# Shaping a nanobody against RecR

A histidine on a helix of RecR, a bacterial recombination protein, meets a valine, an arginine and a threonine of the starting nanobody. Around it lie acidic side chains, leucines and exposed backbone groups. All structures and outcomes described here are computed, and none is measured in the laboratory.

Target sequence: MFLPKRFIEVSARLSSLPGIGPKAADRLVFYLLDQPEDDIRALAESLMAAKREITFCRRCGNFAQGDLCEVCQDSSRDAKVLCVVEEIRDLSAIEKTGAYRGLYHVLHGRIDPIARVGPGELQLGRLVERIHLDDVREVIVATNPNFNGDITAMYIAKLLAASEVRVTRIATGIPKGSDLEFADIFTLTQALEKRTDVQT

Starting nanobody: DVQLQESGGGLVQAGGSLRLSCAASGSFSSFVVMGWWRQAPGKEREFVARITRKGNKKLADSVKGRFTISIDSAENTLALQMNRLKPEDTAVYYCFAANDNAYWGQGTQVTVSS

Structure prediction before any mutation:
């Protein structure tokens, strides 16, 4: 079957997205063309509005519509505790737990010696300045528990040693409901090293 | 790359005054925070005072009302004015500054005799 030029164009653009191959892109276009025009217009308008209106929070680097994100605007939160994350999606994951009631700082990266990403790429002076202006009492470093995330955490701890702030590292361990035999050696090693007293 | 050098330390009698200075090899305008820590023999390093680039100041409770922190833009120096000195103020005083990196000076000895 010969496909129209417009079909091919849309399919090519969708297939440029991560995780979408040529067959999946075609299936998406067949589905979209089968929908009412108003639904397609709403989708297109939503994409454009998001790209135009979503920016980065001036305070923490989360997604925002306006100057500050909804987390930073929430006066019920403890502004003296900051959770430092690599990416916005990490912030979203922590928020979904409902367990964290402090604020965030988003690095938009990590120290990566192989990719030649050094500390200067992370603009950590903004974190330092915020800690002092807001009299932050604790910084929780929640970078991913791998080589780069651990390097990033150690650098942040060293950087903040001159600040009167407690620096902590998010704990790691064996996922609940999993068997030890399926954990990789790195995960098991960290879980044993970071063992805690049994609460009575 | 950035080097900090303290000066103005020395021996002084209790009740006296000293002014510490810290010079940087670069401009102080590049730092988001600057300040002073001190370490007495056999003790851990202790916070004394800091000033942000926007001029927000914080002093340790033990030195409030006696010490003043300031930046001299003309001389490109950080200063700590220490008044009504006590023997417990005896320590090595370290200058620090931070932006994306943290920098420390070599320290200057302050000795307050009774």
């Amino acid at each position: 079957m010969f496909l129209p030029k417009r079909f091919i164009e849309v399919s090519a653009r969708l297939s440029s997205l991560p995780g979408i191959g040529p067959k999946a892109a075609d299936r998406l276009v067949f589905y979209l063309l089968d929908q009412p025009e108003d639904d397609i217009r709403a989708l297109a308008e939503s994409l454009m509005a998001a790209k135009r209106e979503i920016t980065f929070c001036r305070r923490c680097g989360n997604f925002a519509q306006g100057d500050l994100c909804e987390v930073c605007q929430d006066s019920s939160r403890d502004a003296k505790v900051l959770c430092v994350v690599e990416e916005i999606r990490d912030l979203s994951a922590i928020e979904k737990t409902g367990a964290y009631r402090g604020l965030y700082h988003v690095l938009h990266g990590r120290i990566d010696p192989i990719a030649r990403v050094g500390p200067g790429e992370l603009q950590l002076g903004r974190l330092v300045e915020r800690i002092h202006l807001d009299d932050v009492r604790e910084v929780i470093v929640a970078t991913n528990p791998n080589f780069n995330g651990d390097i990033t955490a150690m650098y942040i701890a060293k950087l903040l040693a001159a600040s009167e702030v407690r620096v902590t590292r998010i704990a790691t361990g064996i996922p609940k409901g999993s068997d030890l035999e399926f954990a990789d050696i790195f995960t098991l090693t960290q879980a044993l090293e970071k063992r805690t007293d049994v609460q009575t | 790359d950035v080097q900090l050098q303290e000066s103005g330390g020395g021996l002084v009698q209790a009740g006296g005054s000293l002014r510490l200075s810290c010079a940087a090899s670069g401009s102080f305008s590049s730092f988001v925070v600057m300040g002073w820590w001190r370490q007495a023999p056999g003790k851990e390093r202790e916070f004394v005072a800091r000033i942000t680039r926007k001029g927000n100041k914080k002093l340790a409770d033990s030195v409030k009302g006696r010490f003043t922190i300031s930046i001299d833009s003309a001389e490109n120096t950080l200063a700590l004015q220490m008044n009504r000195l006590k023997p417990e103020d005896t320590a090595v005083y370290y200058c620090f500054a931070a932006n994306d990196n943290a920098y420390w000076g070599q320290g200057t000895q302050v000795t307050v005799s009774s």

Numbering runs sequentially along each chain, without an antibody scheme. The binder's CDR1 and CDR2 loops surround that histidine, H132, while CDR3 reaches toward the target's G125 and Y155. Each candidate is built on the running best and compared with it.

## The histidine and its flanks

The first candidate combines V33W in CDR1 with N56Y in CDR2. The valine rests against the target's H132, and the asparagine grazes H132 and L133. The pair is predicted to be strongly deleterious. No reliable pose emerges; the aromatic rings may be too bulky, but neither can be blamed alone.

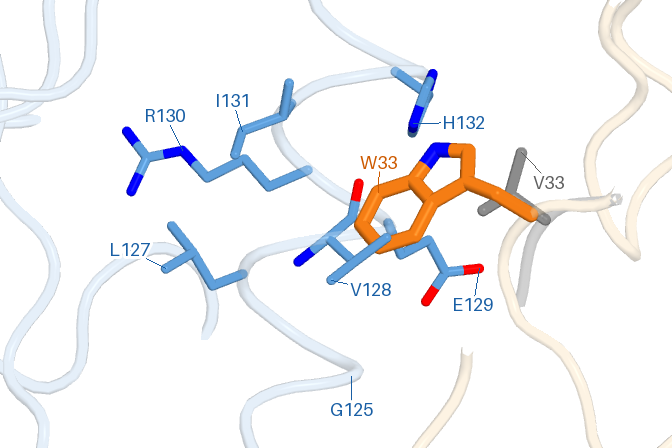
V33W is overlaid on the earlier pose near target V128, E129 and H132, with the old side chain gray, the new one orange and target residues blue. Throughout, dashed lines are the polar contacts of just the one model drawn; the description keeps to bonds found in a majority of the models.

V33Y and R50T change two neighbors of the target's H132: the valine, and a CDR2 arginine that hydrogen-bonds to its side chain and backbone. The predicted loss is large. With no dependable model of the complex, the effects of added bulk and removed charge cannot be separated.

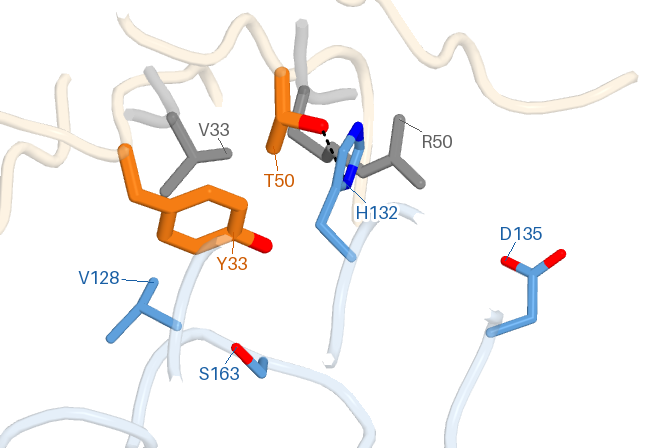
V33Y and R50T are shown with target V128, H132 and D135.

In CDR3, F96I accompanies D100E. F96 lies against the target's A162, while D100 touches Q123 and hydrogen-bonds to Y155 and the backbone of L124 and G125. This candidate underperforms badly in silico and cannot be placed with confidence. Both swaps conserve chemical character, which suggests that shape or reach matters at one position or both.

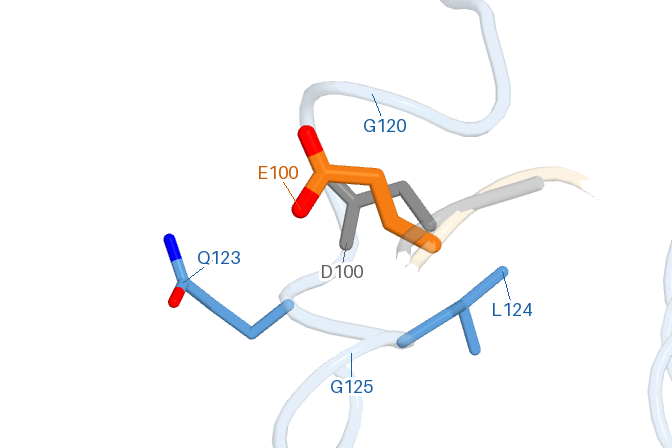
D100E is shown with target G120, Q123, L124 and G125.

K58V replaces a CDR2 lysine paired with the target's E164, and N101D a CDR3 asparagine hydrogen-bonded to the target's Y155. Together they are expected to hurt severely. The pose is uncertain, so loss of the salt bridge is only a possible cause.

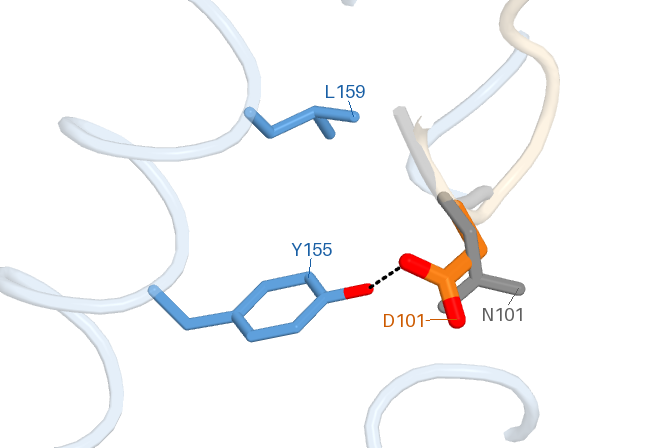
N101D is shown with target Y155 and L159.

## The CDR2 edge

T52V and K54F make CDR2 more hydrophobic. The threonine sits against the target's H132 and L133, and the lysine skims E129 and L133. A large predicted loss follows, with no trustworthy pose to explain it. The starting design remains the running best.

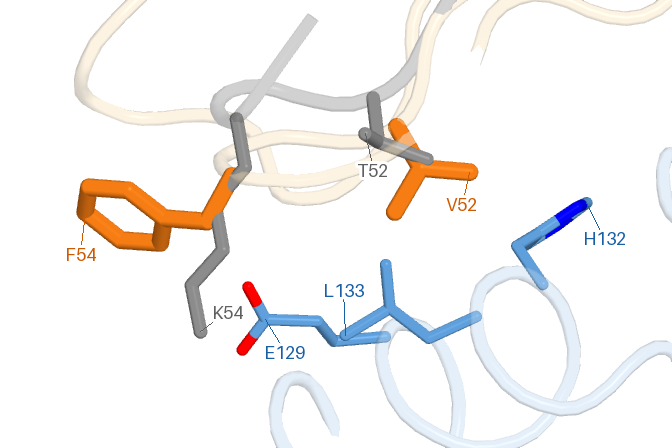
T52V and K54F are overlaid on the earlier pose beside target E129, H132 and L133.

N56K lengthens the side chain that grazes the target's H132 and L133 and adds a positive charge. The swap is predicted to be beneficial and is carried forward. The lysine lies along L133, hydrogen-bonds to its backbone and forms a salt bridge with the target's D135. Lysine probably suits this spot because its hydrocarbon stem can cover a leucine while its amine reaches the acid beyond.

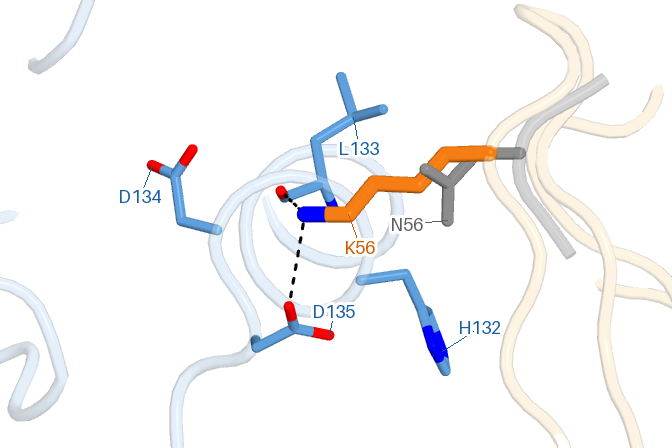
N56K is shown with target H132, L133, D134 and D135.

## Along the histidine's helix

N99L alters a CDR3 asparagine that only brushes the target's L124, G125, V128 and L159. It underperforms in silico. Leucine comes no closer to engaging these residues, and the contacts leave the loss unexplained.

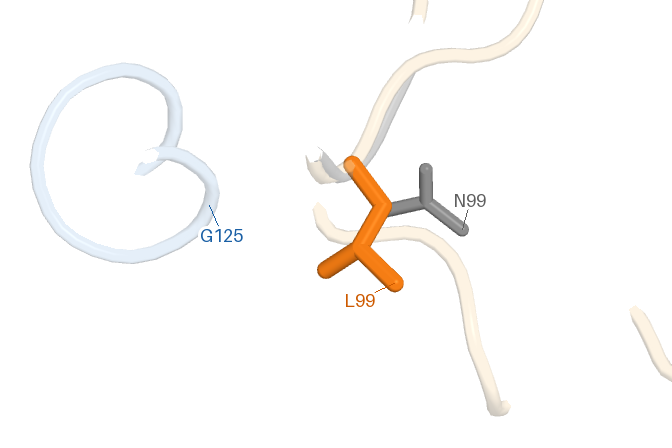
N99L is shown with target G125.

V33L adds one carbon to the side chain resting on the target's H132. The swap is expected to hurt. Leucine also reaches the target's V128, and binder R53 settles against E129, but framework W37 loses its hydrogen bond to the backbone of target A162. Extra bulk may shift the nanobody, a reading consistent with the tryptophan and tyrosine candidates.

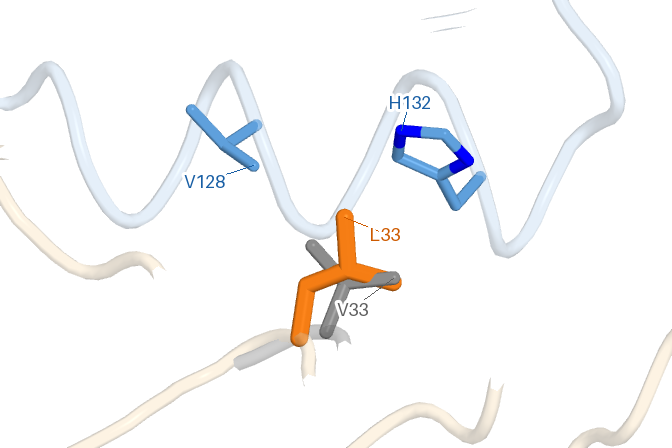
V33L is shown with target V128 and H132.

R50N shortens the arginine that hydrogen-bonds to the target's H132 and, in the running best, also pairs with D135. It is predicted to be neutral and is not adopted. Asparagine scarcely reaches H132, and binder T52 loses its contact with that ring. The contacts do not explain why giving up so much costs so little.

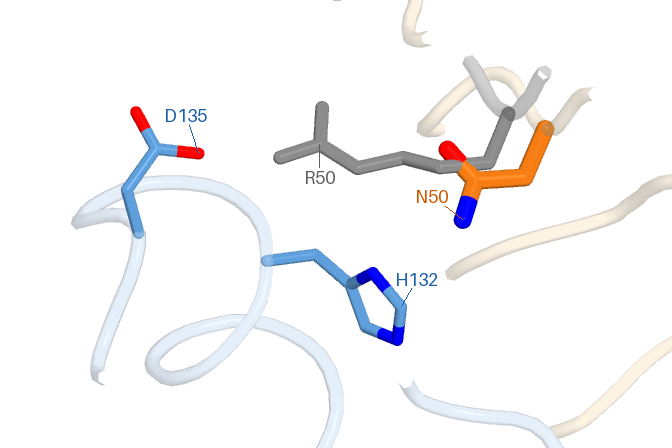
R50N is shown with target H132 and D135.

R50H puts a ring in place of the same arginine beside the target's H132 and D135. The result is a predicted loss. Histidine leans on H132 without the hydrogen bonds or salt bridge. Since asparagine lacks those too, an awkward fit of the ring is a likelier cause than the missing bonds alone.

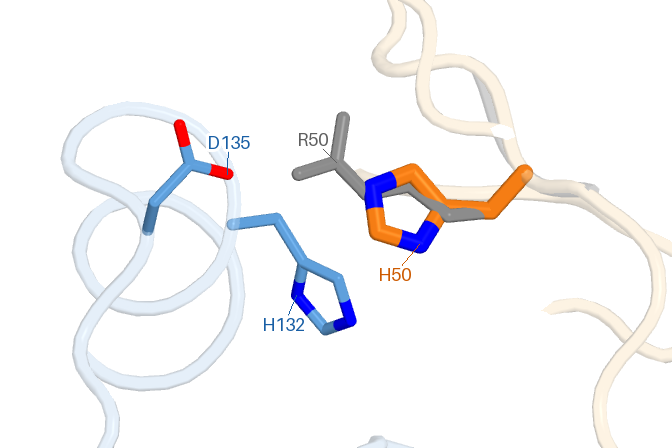
R50H is shown with target H132 and D135.

## CDR3 and its surroundings

N101E and A102L change adjacent binder residues. N101 hydrogen-bonds to the target's Y155, and A102 now makes only glancing contact with L159. This candidate outperforms the running best by a wide margin in silico, and both swaps join N56K. Glutamate gives up the hydrogen bond, while leucine covers the target's L159, A161 and A162. Burial of that hydrophobic patch plausibly drives the gain, although this candidate cannot separate the two swaps.

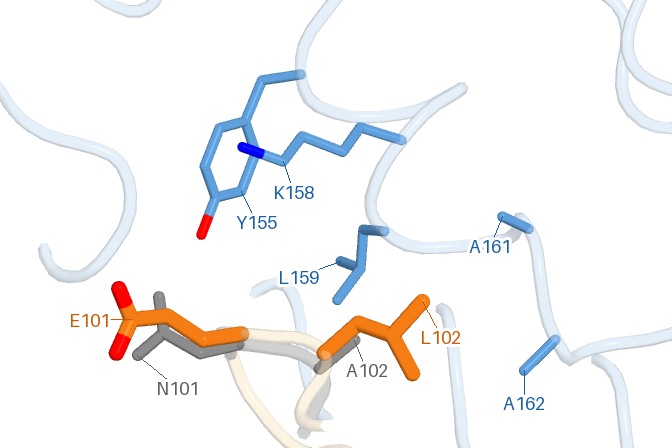
N101E and A102L are shown with target Y155, L159, A161 and A162.

N99L returns on this new background, where the asparagine still brushes the target's L124, G125, V128 and L159. It is again predicted to be deleterious. Contact stays marginal, so hydrophobic neighbors do not necessarily offer a usable pocket.

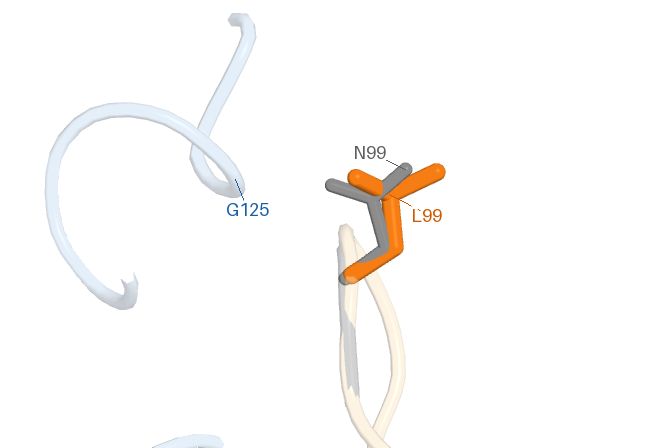
N99L is shown beside target G125.

N99T changes the same loosely engaged asparagine, while T52E replaces the threonine against the target's H132 and L133. The pair is expected to hurt greatly, and no convincing pose is found. A new negative charge near the target's acidic residues may contribute.

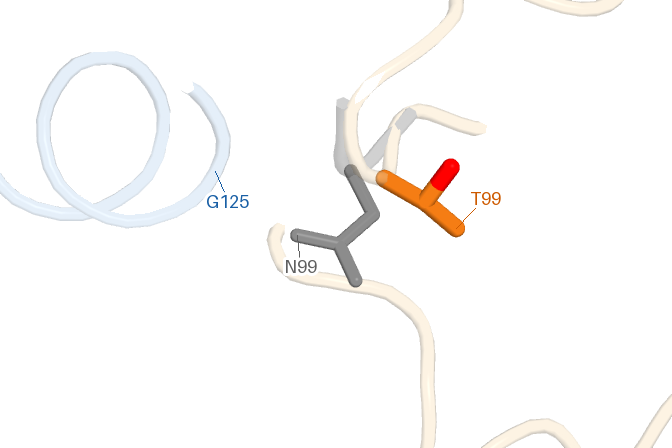
N99T is overlaid on the earlier pose near target G125.

D100A and L102V trim two CDR3 side chains. The aspartate now touches the target's G120 and still bonds to the L124 and G125 backbone; the leucine spans L159, A161 and A162. The predicted loss is severe. Alanine keeps only the hydrogen bond from its own backbone to target Y155, and valine reaches only L159. Both a polar anchor and hydrophobic cover are reduced, and either could be responsible.

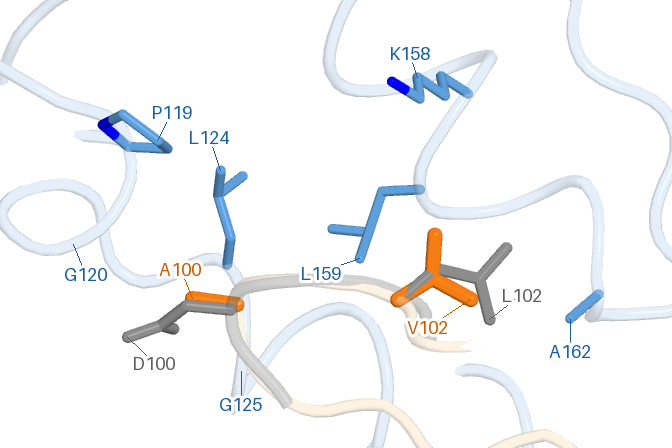
D100A and L102V are shown with target G120, L124, G125, L159 and A162.

## The acidic loop residues

R50T and K58G replace the CDR2 partners of the target's D135 and E164, the arginine also being bonded to H132. The candidate underperforms sharply in silico and has no reliable pose. Both candidates that replace K58 fare poorly, hinting that its salt bridge matters, but the same is true of both carrying R50T.

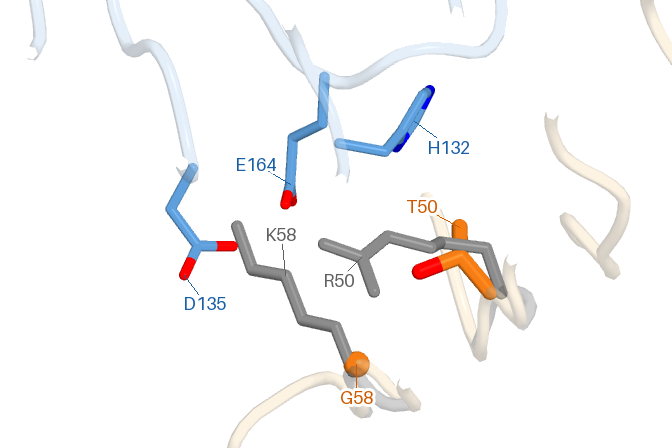
R50T and K58G are overlaid on the earlier pose near target H132, D135 and E164.

## Beside the target's Y155 and L159

E101D shortens a glutamate that lightly contacts the target's Y155 and L159. The swap is predicted to be neutral, so E101 stays. Aspartate restores a hydrogen bond to Y155, which apparently adds little, perhaps because water serves as well.

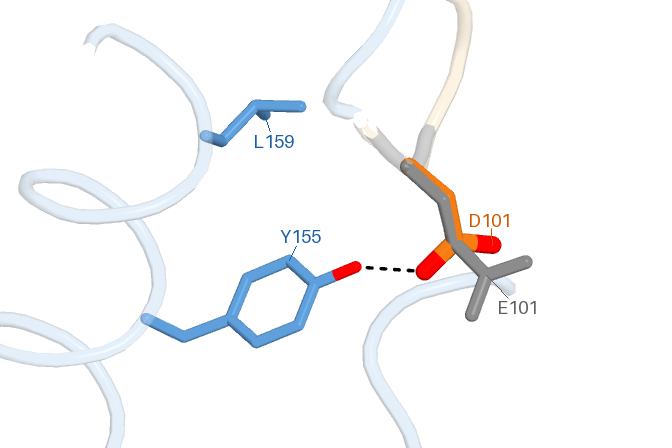
E101D is shown with target Y155 and L159.

E101N returns the original asparagine beside the target's Y155, while L102S replaces the leucine covering L159, A161 and A162. The combination is predicted to be highly deleterious, and its pose is unresolved. Because earlier designs dock with N101, suspicion falls on the small, polar serine facing a hydrophobic patch, though it is not tested alone.

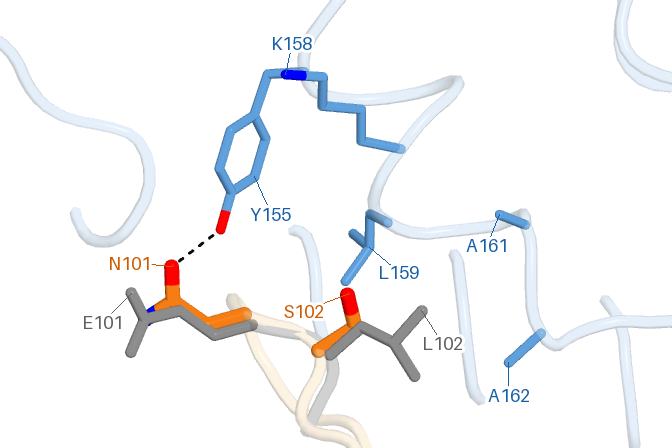
E101N and L102S are shown with target Y155, L159, A161 and A162.

## The whole interface

The best design carries N56K, N101E and A102L. It far outperforms the starting nanobody in silico, and its interface is predicted with confidence.

Final sequence: DVQLQESGGGLVQAGGSLRLSCAASGSFSSFVVMGWWRQAPGKEREFVARITRKGKKKLADSVKGRFTISIDSAENTLALQMNRLKPEDTAVYYCFAANDELYWGQGTQVTVSS

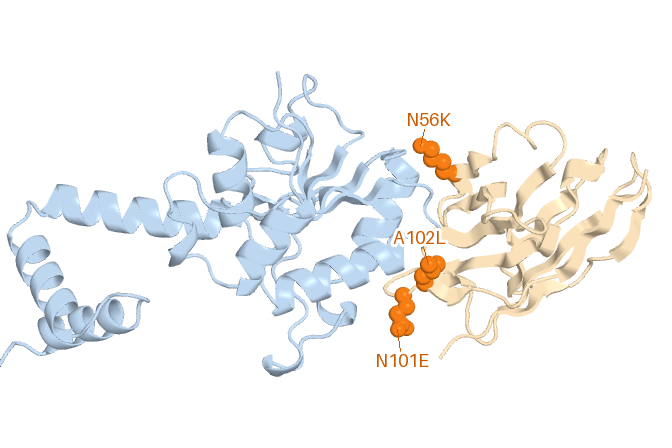
The final complex shows the target in pale blue and the binder in pale orange, with side chains that differ from the start as orange spheres.

Against RecR, the predictions favor a long, positive side chain at binder position 56, reaching the target's L133 and D135. They also favor leucine at 102, over L159, A161 and A162, and retaining aspartate at 100, against the L124 and G125 backbone, although that evidence comes from paired swaps. Position 101 accepts either acid.

The favored design keeps compact V33 and T52 beside the target's H132, and basic R53 and K58 opposite its E129 and E164. The binder's aromatic W37, F96 and W104 gather on target A162, though their individual contributions are untested. Position 50 tolerates arginine or asparagine.

The predictions discourage extra bulk at 33, histidine at 50 and leucine at 99, along with combinations that shrink L102 or replace T52, K58 or D100.